Designing an antibody against a bacterial YjzC family protein

How does an antibody grip a surface that mixes lysines, threonines and a glutamate with prolines, valines and exposed backbone? Polar groups need new partners when they give up water, while nonpolar groups need a close fit. The target here, a bacterial YjzC family protein, poses both problems across its strands and loops.

Target sequence: MGKAKAPTYKPGQKAPVSGQYAVVDSKGGKTGTEVTVTKGETLPPTPKSGQGFVLVDKTKHKSDE

Starting antibody Fv: VH: QVQLVQSGAEVKKPGASVKVSCKASGYTSTTPVINWVRQATGQGLEWMGWIVLSIDYTGYAQKFQGRVTMTRNTSISTAYMELSSLRSEDTAVYYCARLVYRIGSAYLDYWGQGTTVTVSS VL: QSVLTQPPSVSAAPGQKVTISCSGSSSLIGKNAVSWYQQLPGTAPKLLIYDDNKRPSGIPDRFSGSKSGTSATLGITGLQTGDEADYYCGTLDDYYTGSIVFGGGTKLTVL

The predicted pose of the binder on its target:
Amino acid sequence: MGKAKAPTYKPGQKAPVSGQYAVVDSKGGKTGTEVTVTKGETLPPTPKSGQGFVLVDKTKHKSDE
Amino acid sequence: QVQLVQSGAEVKKPGASVKVSCKASGYTSTTPVINWVRQATGQGLEWMGWIVLSIDYTGYAQKFQGRVTMTRNTSISTAYMELSSLRSEDTAVYYCARLVYRIGSAYLDYWGQGTTVTVSS
Amino acid sequence: QSVLTQPPSVSAAPGQKVTISCSGSSSLIGKNAVSWYQQLPGTAPKLLIYDDNKRPSGIPDRFSGSKSGTSATLGITGLQTGDEADYYCGTLDDYYTGSIVFGGGTKLTVL
Repeated sequence: MGKAKAPTYKPGQKAPVSGQYAVVDSKGGKTGTEVTVTKGETLPPTPKSGQGFVLVDKTKHKSDE
Repeated sequence: QVQLVQSGAEVKKPGASVKVSCKASGYTSTTPVINWVRQATGQGLEWMGWIVLSIDYTGYAQKFQGRVTMTRNTSISTAYMELSSLRSEDTAVYYCARLVYRIGSAYLDYWGQGTTVTVSS
Repeated sequence: QSVLTQPPSVSAAPGQKVTISCSGSSSLIGKNAVSWYQQLPGTAPKLLIYDDNKRPSGIPDRFSGSKSGTSATLGITGLQTGDEADYYCGTLDDYYTGSIVFGGGTKLTVL
């Protein structure tokens, strides 16, 4: 294990980065669902206990902001 | 002020489906999560599931899995709950409510007025 | 069948105090914050208390909440006839898909 693993975020915590988050099971396996969340917004509930979120794609810069 | 306004009362026969709408207004910056809760006459509150309005992402109570579908139309800030294969025991008032959610805490701070669904032959 | 247990009914005279209990497991009430809802006859439920003991704007301070261990309590002082309602506790049940579970409800009668 020479490479850092992507952190898993919990339902209900604030999203640290805007982007696409994969819903993962308790062992980090992707469930096939992704959600879009804006930085600072609360990560939503998960359909099953023990699931969490891994950032998989940062949102493109909101240049029109 | 957050408001949740629901569609009007429905009368259905057994075996039919019903689709109740819930229009949310007054949101400014938070992705809303709408919960559906029902209440049969003289009974308590029964949680059915949630939908996130900005994305097609849902969680359903096991009792309703396979019969309930929650959808949304983000452009008009509206959530929908459809319950199929209706039975007389599905006669109830159906509420939508906004979830406030964070680690260790969940509560429903604004409720729709309710939609009465009557299932009779 | 509710995983949160409330008495089915309570009663007290106008001006008196009443408490309504809500008991659950260590993985529910012991772990997660409790909310309370008032449902006046013929109306939608309304949030009274959140995060165990906080009141939303507009809820008078004669309504209070507390929690100890696996038991939560709604307190109502200075009872008024307009307080006759059903009262529900609720909490996060993150074991079953991040859902909210409710108590069975308590009917308050003001005699």

All structures and effects described here come from computation, not experiment. Numbering is sequential along each chain and follows no antibody scheme. Each mutant is built on the best design so far, and its swaps are carried forward only where stated.

1. Heavy-chain Ile103Tyr/light-chain Tyr95Gln replaces an isoleucine lying against target Lys10, Gly12 and Gln13, and a tyrosine grazing target Ser49. Once this variant is adopted, the binder is predicted to bind more loosely. The new tyrosine makes a backbone hydrogen bond with target Gly12 but loses the isoleucine's packing, while the glutamine still only grazes. Lost packing may be responsible, although the swaps are not separated.

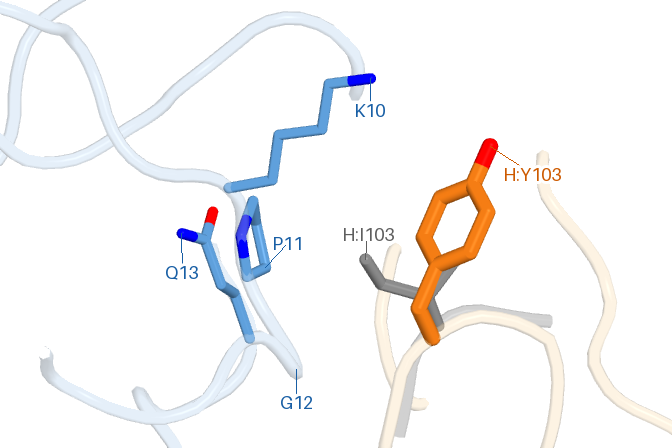
Heavy-chain Ile103Tyr beside target Lys10, Gly12 and Gln13, with the old side chain gray, the new one orange and target residues blue. These views use one predicted model apiece and draw its polar contacts as dashes; a bond that most other predictions lack is treated as absent in the text.

2. Heavy-chain Tyr101Thr/light-chain Thr97Asn changes a ring resting on target Pro11, Gly12, Pro44 and Pro45, and a threonine skimming target Thr46 through Ser49. Due to these swaps, the modelled interaction is undermined. The asparagine hydrogen-bonds to target Thr46, but heavy-chain Thr101 hardly reaches the surface. It is probably too small to bridge the prolines of two loops.

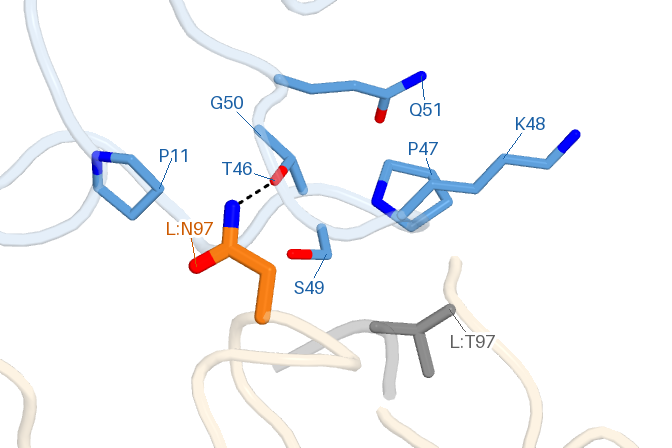
Light-chain Thr97Asn near target Pro11 and Thr46 through Gln51.

3. Heavy-chain Ile103Asn changes only the isoleucine that covers target Lys10, Gly12 and Gln13. Its predicted effect on binding is negative. The asparagine keeps just a faint contact with target Gly12, and heavy-chain Tyr57 loses packing against target Val35 and Pro45. Together with the first mutant, this suggests that a branched hydrocarbon suits the patch, perhaps because lysine and glutamine have nonpolar stems.

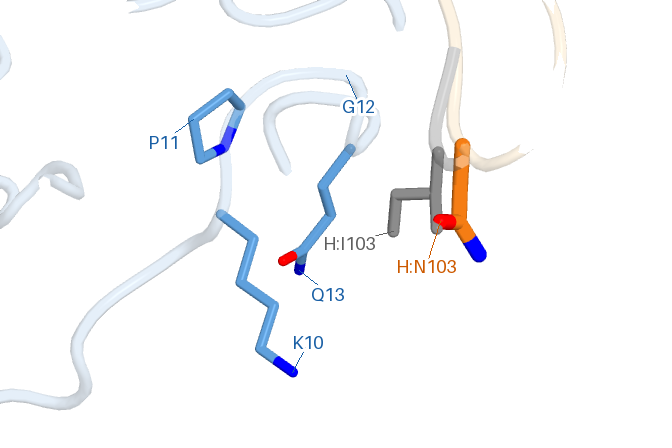
Heavy-chain Ile103Asn beside target Lys10 through Gln13.

4. Light-chain Tyr95Phe removes the hydroxyl from a residue that brushes target Ser49. The expected effect on affinity is beneficial, and this becomes the best design so far. The phenylalanine's backbone now hydrogen-bonds to that of target Ser49. Since the side chain does not make this bond, the swap probably acts indirectly, by letting the loop settle differently.

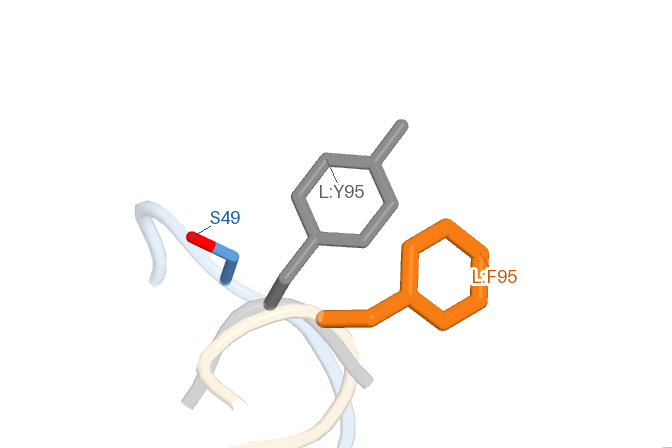
Light-chain Tyr95Phe beside target Ser49.

5. Heavy-chain Thr31Asn alters a residue now only lightly touching target Glu41. When introduced into this binder, it has essentially no effect on predicted binding. The asparagine hydrogen-bonds to the backbone of target Thr36, and heavy-chain Thr30 to target Glu41. However, heavy-chain Tyr57 loses its hold on target Pro44 and Pro45, so gains and losses may cancel.

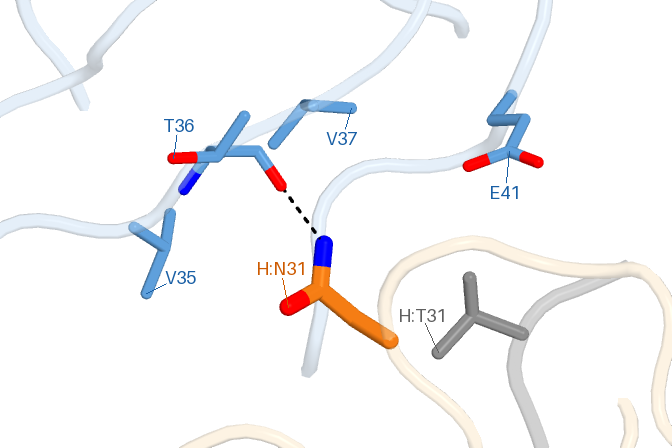
Heavy-chain Thr31Asn near target Val35, Thr36, Val37 and Glu41.

6. Heavy-chain Thr30Arg puts a positive charge where threonine grazes target Glu41. With this variant, the binder is expected to hold the target more loosely. The arginine makes a backbone hydrogen bond to that glutamate but no salt bridge, and light-chain Thr97 slips off target Pro11. A long, charged side chain may be costly to accommodate when its charge finds no partner.

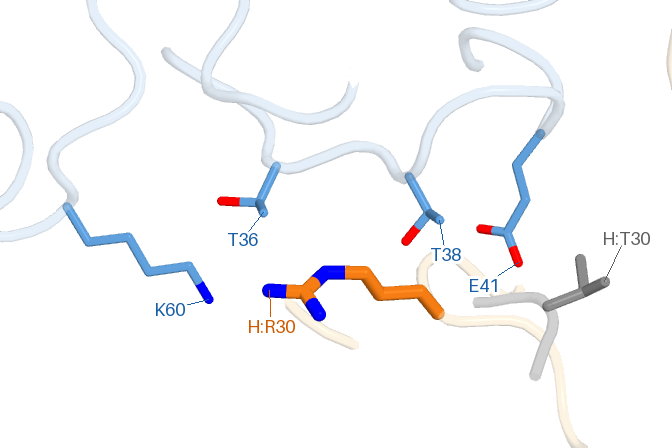
Heavy-chain Thr30Arg near target Thr36, Thr38, Glu41 and Lys60, with the old binder laid onto the new pose.

7. Heavy-chain Tyr101Leu exchanges the ring on target Pro11, Gly12, Pro44 and Pro45 for an aliphatic group. The computed interaction is largely undisturbed. Leucine keeps these contacts except target Pro44, which heavy-chain Val52 picks up, while the light chain loses contacts with target Pro11 and Ser49. Compared with the earlier threonine, this suggests that nonpolar bulk matters more here than aromaticity.

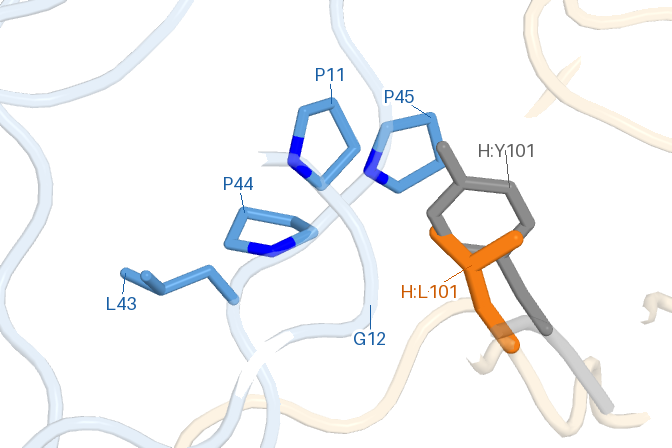
Heavy-chain Tyr101Leu among target Pro11, Gly12, Pro44 and Pro45.

8. Heavy-chain Thr31Asn/light-chain Thr97His replaces one threonine at the edge of target Glu41 and another that now rests on target Pro11 and hydrogen-bonds to Thr46. The pair's predicted effect on binding is neutral. Histidine meets target Pro11 and Pro45 and bonds to Thr46, while asparagine bonds to the target Thr36 backbone. Heavy-chain Tyr57 again gives up contacts, possibly offsetting the gains.

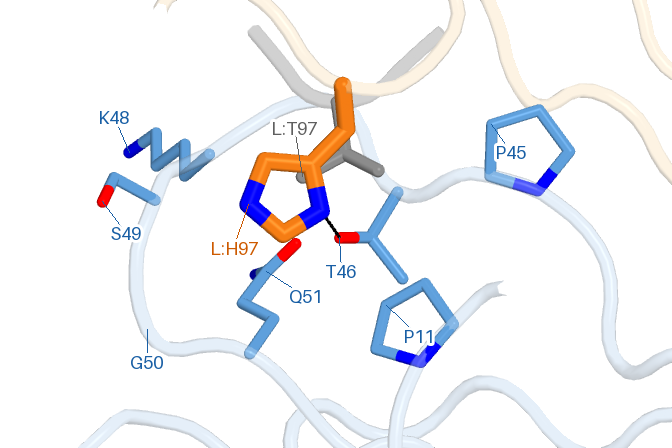
Light-chain Thr97His near target Pro11, Pro45, Thr46 and Ser49.

9. Heavy-chain Tyr57Asn/light-chain Tyr96Phe changes two tyrosines. The first spans target Val23, Thr33, Val35, Pro44, Pro45 and Pro47 and bonds to the Pro45 backbone; the second lies on target Pro47 and Lys48. The expected effect on affinity is detrimental. Asparagine retains only target Pro47, and phenylalanine makes no lasting contact. Reduced nonpolar coverage is a plausible cause, at either position or both.

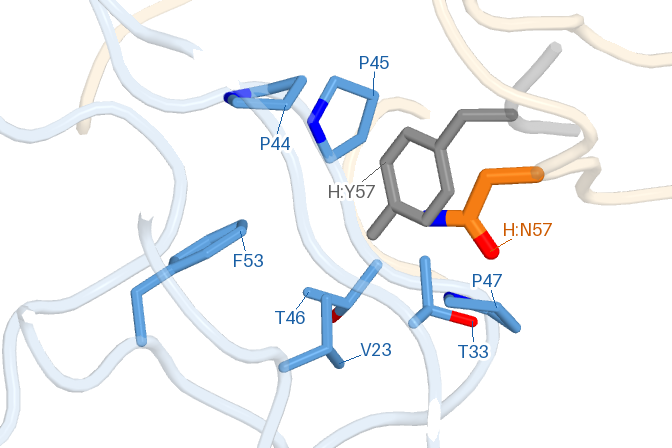
Heavy-chain Tyr57Asn near target Val23, Thr33 and Pro44 through Pro47.

10. Heavy-chain Trp50Val/Leu99Tyr shrinks the residue covering target Pro45, Thr46 and Pro47 and enlarges one that just reaches Pro45. When introduced into this binder, the pair severely impairs predicted binding. The complex cannot be modelled reliably, so the new contacts are unknown. Removing the broad indole may take away the prolines' platform, or the tyrosine may crowd them.

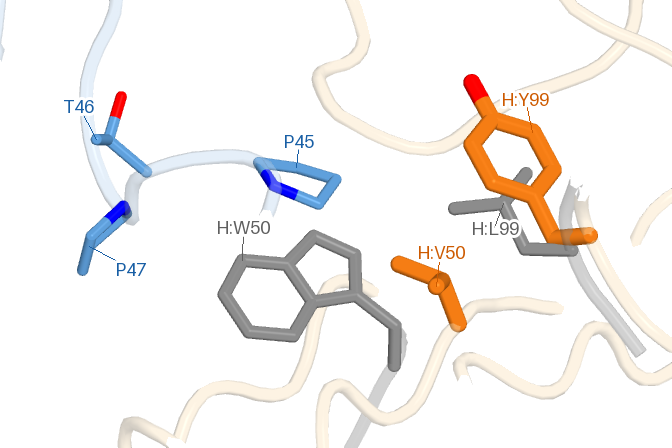
Heavy-chain Trp50Val/Leu99Tyr with target Pro45, Thr46 and Pro47.

11. Heavy-chain Val33Gln replaces a small nonpolar side chain sitting against target Pro45. Once this swap is made, the binder is predicted to bind far more loosely. Glutamine merely skims target Pro44 and Pro45, and light-chain contacts with target Pro11 and Ser49 disappear. A longer, polar side chain probably fits poorly here and shifts the surrounding interface.

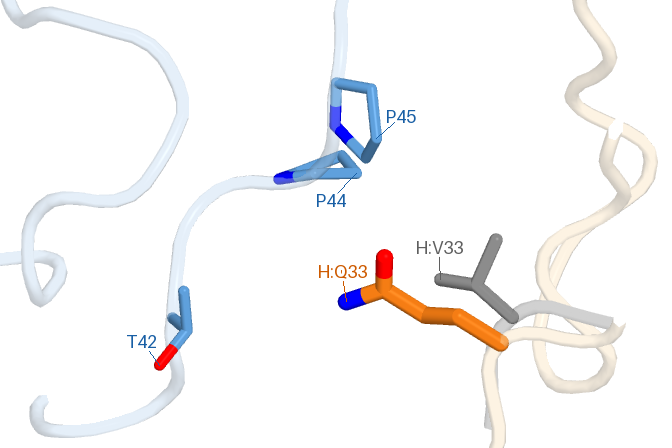
Heavy-chain Val33Gln beside target Thr42, Pro44 and Pro45.

12. Heavy-chain Thr31Lys/Trp50His alters the threonine grazing target Glu41 and the tryptophan against target Pro45, Thr46 and Pro47. Due to these swaps, the modelled interaction is badly undermined. No trustworthy arrangement of the complex emerges. Both mutants lacking the tryptophan fare very poorly, which points to its large ring, although neither changes it alone.

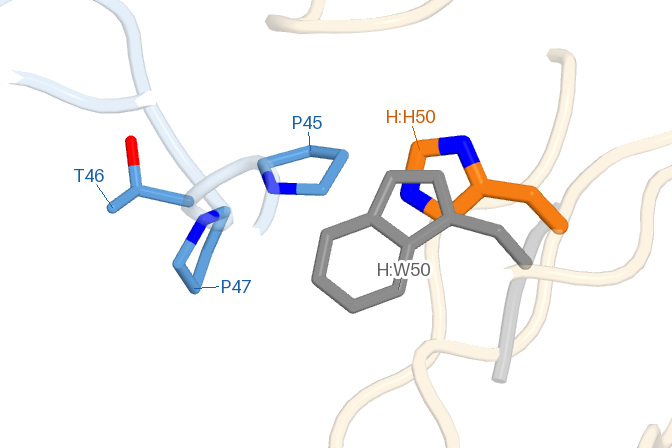
Heavy-chain Trp50His with target Pro45, Thr46 and Pro47.

13. Heavy-chain Tyr57Met/light-chain Thr97His replaces the tyrosine spanning target Val23, Thr33, Val35, Pro44, Pro45 and Pro47, and the threonine contacting target Pro11 and Thr46. The predicted effect on binding is positive, and both swaps are kept. Methionine lies on target Pro44 and Pro47, histidine meets target Pro11, Pro45 and Ser49, and heavy-chain Thr30 gains packing and hydrogen bonds with target Glu41. Light-chain Phe95 loses its backbone bond. Flexible, nonpolar methionine may suit the prolines better than asparagine does, but neither swap can take sole credit.

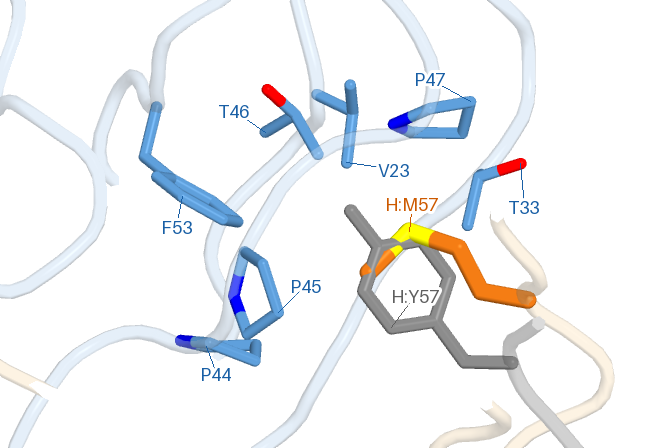
Heavy-chain Tyr57Met near target Val23, Thr33 and Pro44 through Pro47.

14. Heavy-chain Arg102Lys conserves the charge of a residue in glancing contact with target Gly12 and Thr42. No appreciable effect on affinity is expected. Lysine touches the same residues just as lightly, suggesting that the shape of the charged group matters little here.

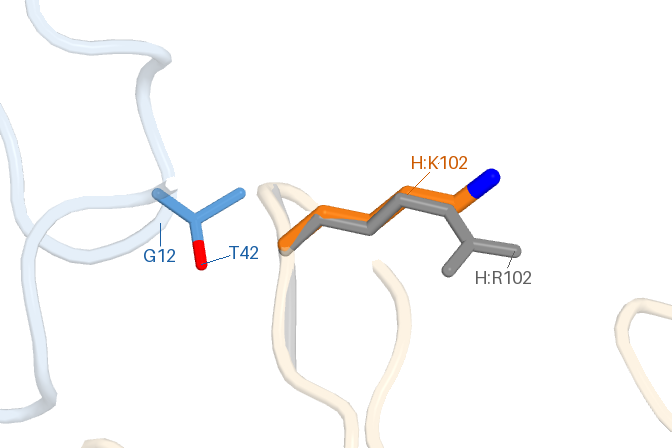
Heavy-chain Arg102Lys near target Gly12 and Thr42.

15. Heavy-chain Thr31Asn/light-chain Lys31Ser changes a threonine skimming target Val35 through Val37, Glu41 and Thr42, and a lysine with no stable target contact. When introduced into this binder, the pair improves predicted binding, and both swaps join the best design so far. Asparagine bonds to the target Thr36 backbone, heavy-chain Thr30 trades packing on target Glu41 for a bond to Thr38, and serine stays unengaged. The same asparagine bond brings no net gain in earlier mutants, so the changed surroundings or the loss of the lysine may matter; the contacts do not settle which.

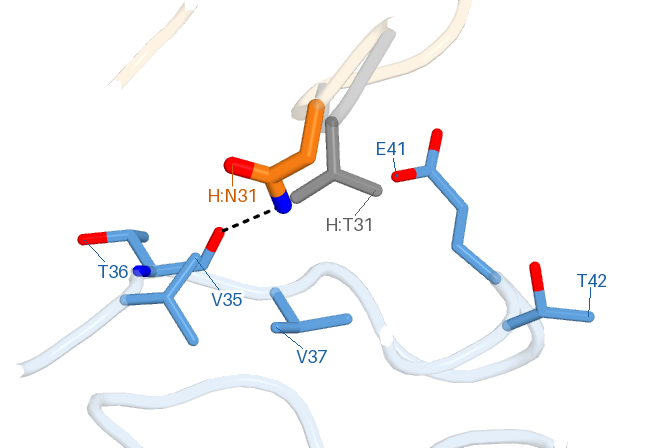
Heavy-chain Thr31Asn near target Val35 through Val37, Glu41 and Thr42.

16. Heavy-chain Tyr101Phe removes the hydroxyl from the residue that covers target Pro11, Gly12, Pro44 and Pro45 and bonds through its backbone to target Thr42. With this variant, the binder is predicted to bind as before. Phenylalanine preserves all these contacts, though others rearrange elsewhere. As with leucine, the hydroxyl appears dispensable.

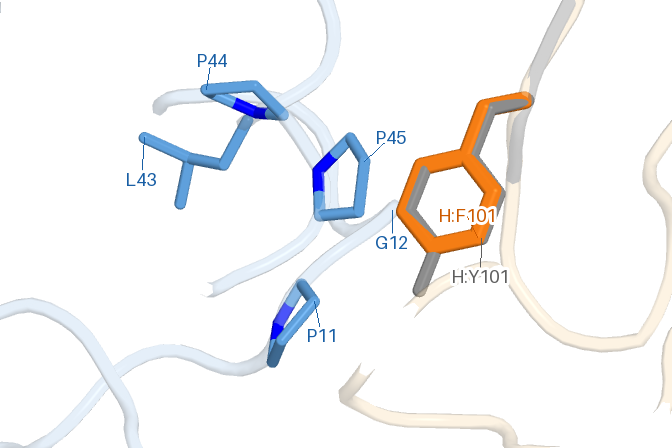
Heavy-chain Tyr101Phe among target Pro11, Gly12, Pro44 and Pro45.

17. Heavy-chain Ser29Ala/light-chain Tyr96Arg changes a serine brushing target Glu41 and a tyrosine that by now has no persistent target contact. The modelled interaction is essentially undisturbed. Alanine brushes the same glutamate and arginine finds no partner, so both positions probably lie at the tolerant rim of the interface.

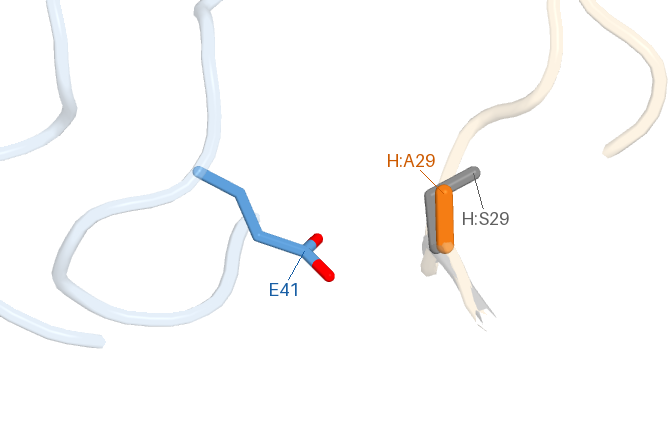
Heavy-chain Ser29Ala beside target Glu41.

18. Heavy-chain Thr30Leu/Ile55Leu replaces a threonine hydrogen-bonded to target Thr38 and Glu41, and an isoleucine resting on target Val35. The computed effect on binding is neutral. Heavy-chain Leu30 keeps the backbone bond to target Glu41 and lies against target Thr36, Val37 and Glu41, while heavy-chain Leu55 still covers the valine. New packing may compensate for the lost side-chain hydrogen bonds.

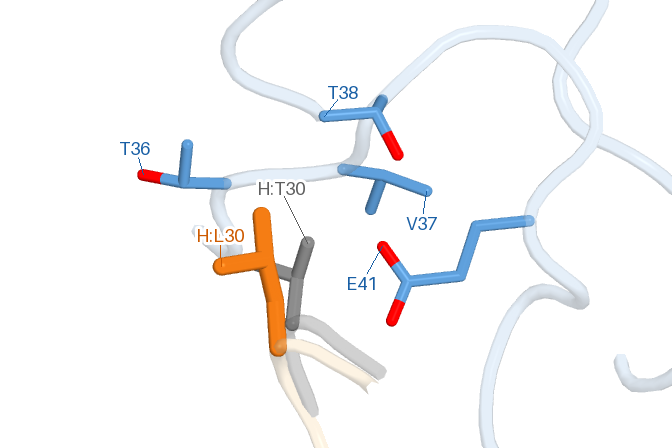
Heavy-chain Thr30Leu beside target Thr36, Val37, Thr38 and Glu41.

The best design overall is mutant 15, which carries heavy-chain Thr31Asn/Tyr57Met and light-chain Lys31Ser/Tyr95Phe/Thr97His. Its predicted binding is far better than that of the starting antibody, and its interface is modelled with confidence.

Final sequence: VH: QVQLVQSGAEVKKPGASVKVSCKASGYTSTNPVINWVRQATGQGLEWMGWIVLSIDMTGYAQKFQGRVTMTRNTSISTAYMELSSLRSEDTAVYYCARLVYRIGSAYLDYWGQGTTVTVSS VL: QSVLTQPPSVSAAPGQKVTISCSGSSSLIGSNAVSWYQQLPGTAPKLLIYDDNKRPSGIPDRFSGSKSGTSATLGITGLQTGDEADYYCGTLDDFYHGSIVFGGGTKLTVL

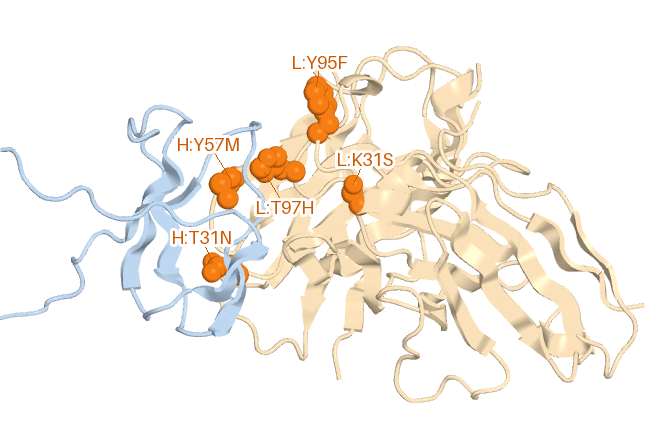
The final complex, with the target pale blue, the binder pale orange and side chains that differ from the start as orange spheres.

The predictions favor a binder that surrounds target Pro44, Pro45 and Pro47 with well-fitted nonpolar groups: compact heavy-chain Val33, broad heavy-chain Trp50, and heavy-chain Met57 and Leu99 alongside. Heavy-chain position 101 links this loop to target Pro11 and Gly12, and accepts tyrosine, phenylalanine or leucine. Heavy-chain position 103 does best with isoleucine among the residues tried.

Around this core, the favored design hydrogen-bonds to target Thr36, Thr38 and Glu41 through heavy-chain Thr30 and Asn31, though leucine can stand in for that threonine. Light-chain His97 rests on target Ser49, and phenylalanine is preferred to tyrosine at light-chain position 95. The predictions argue against polar replacements such as glutamine, asparagine or threonine in the nonpolar core, against shrinking the tryptophan, and against arginine at heavy-chain position 30, even with a target glutamate nearby.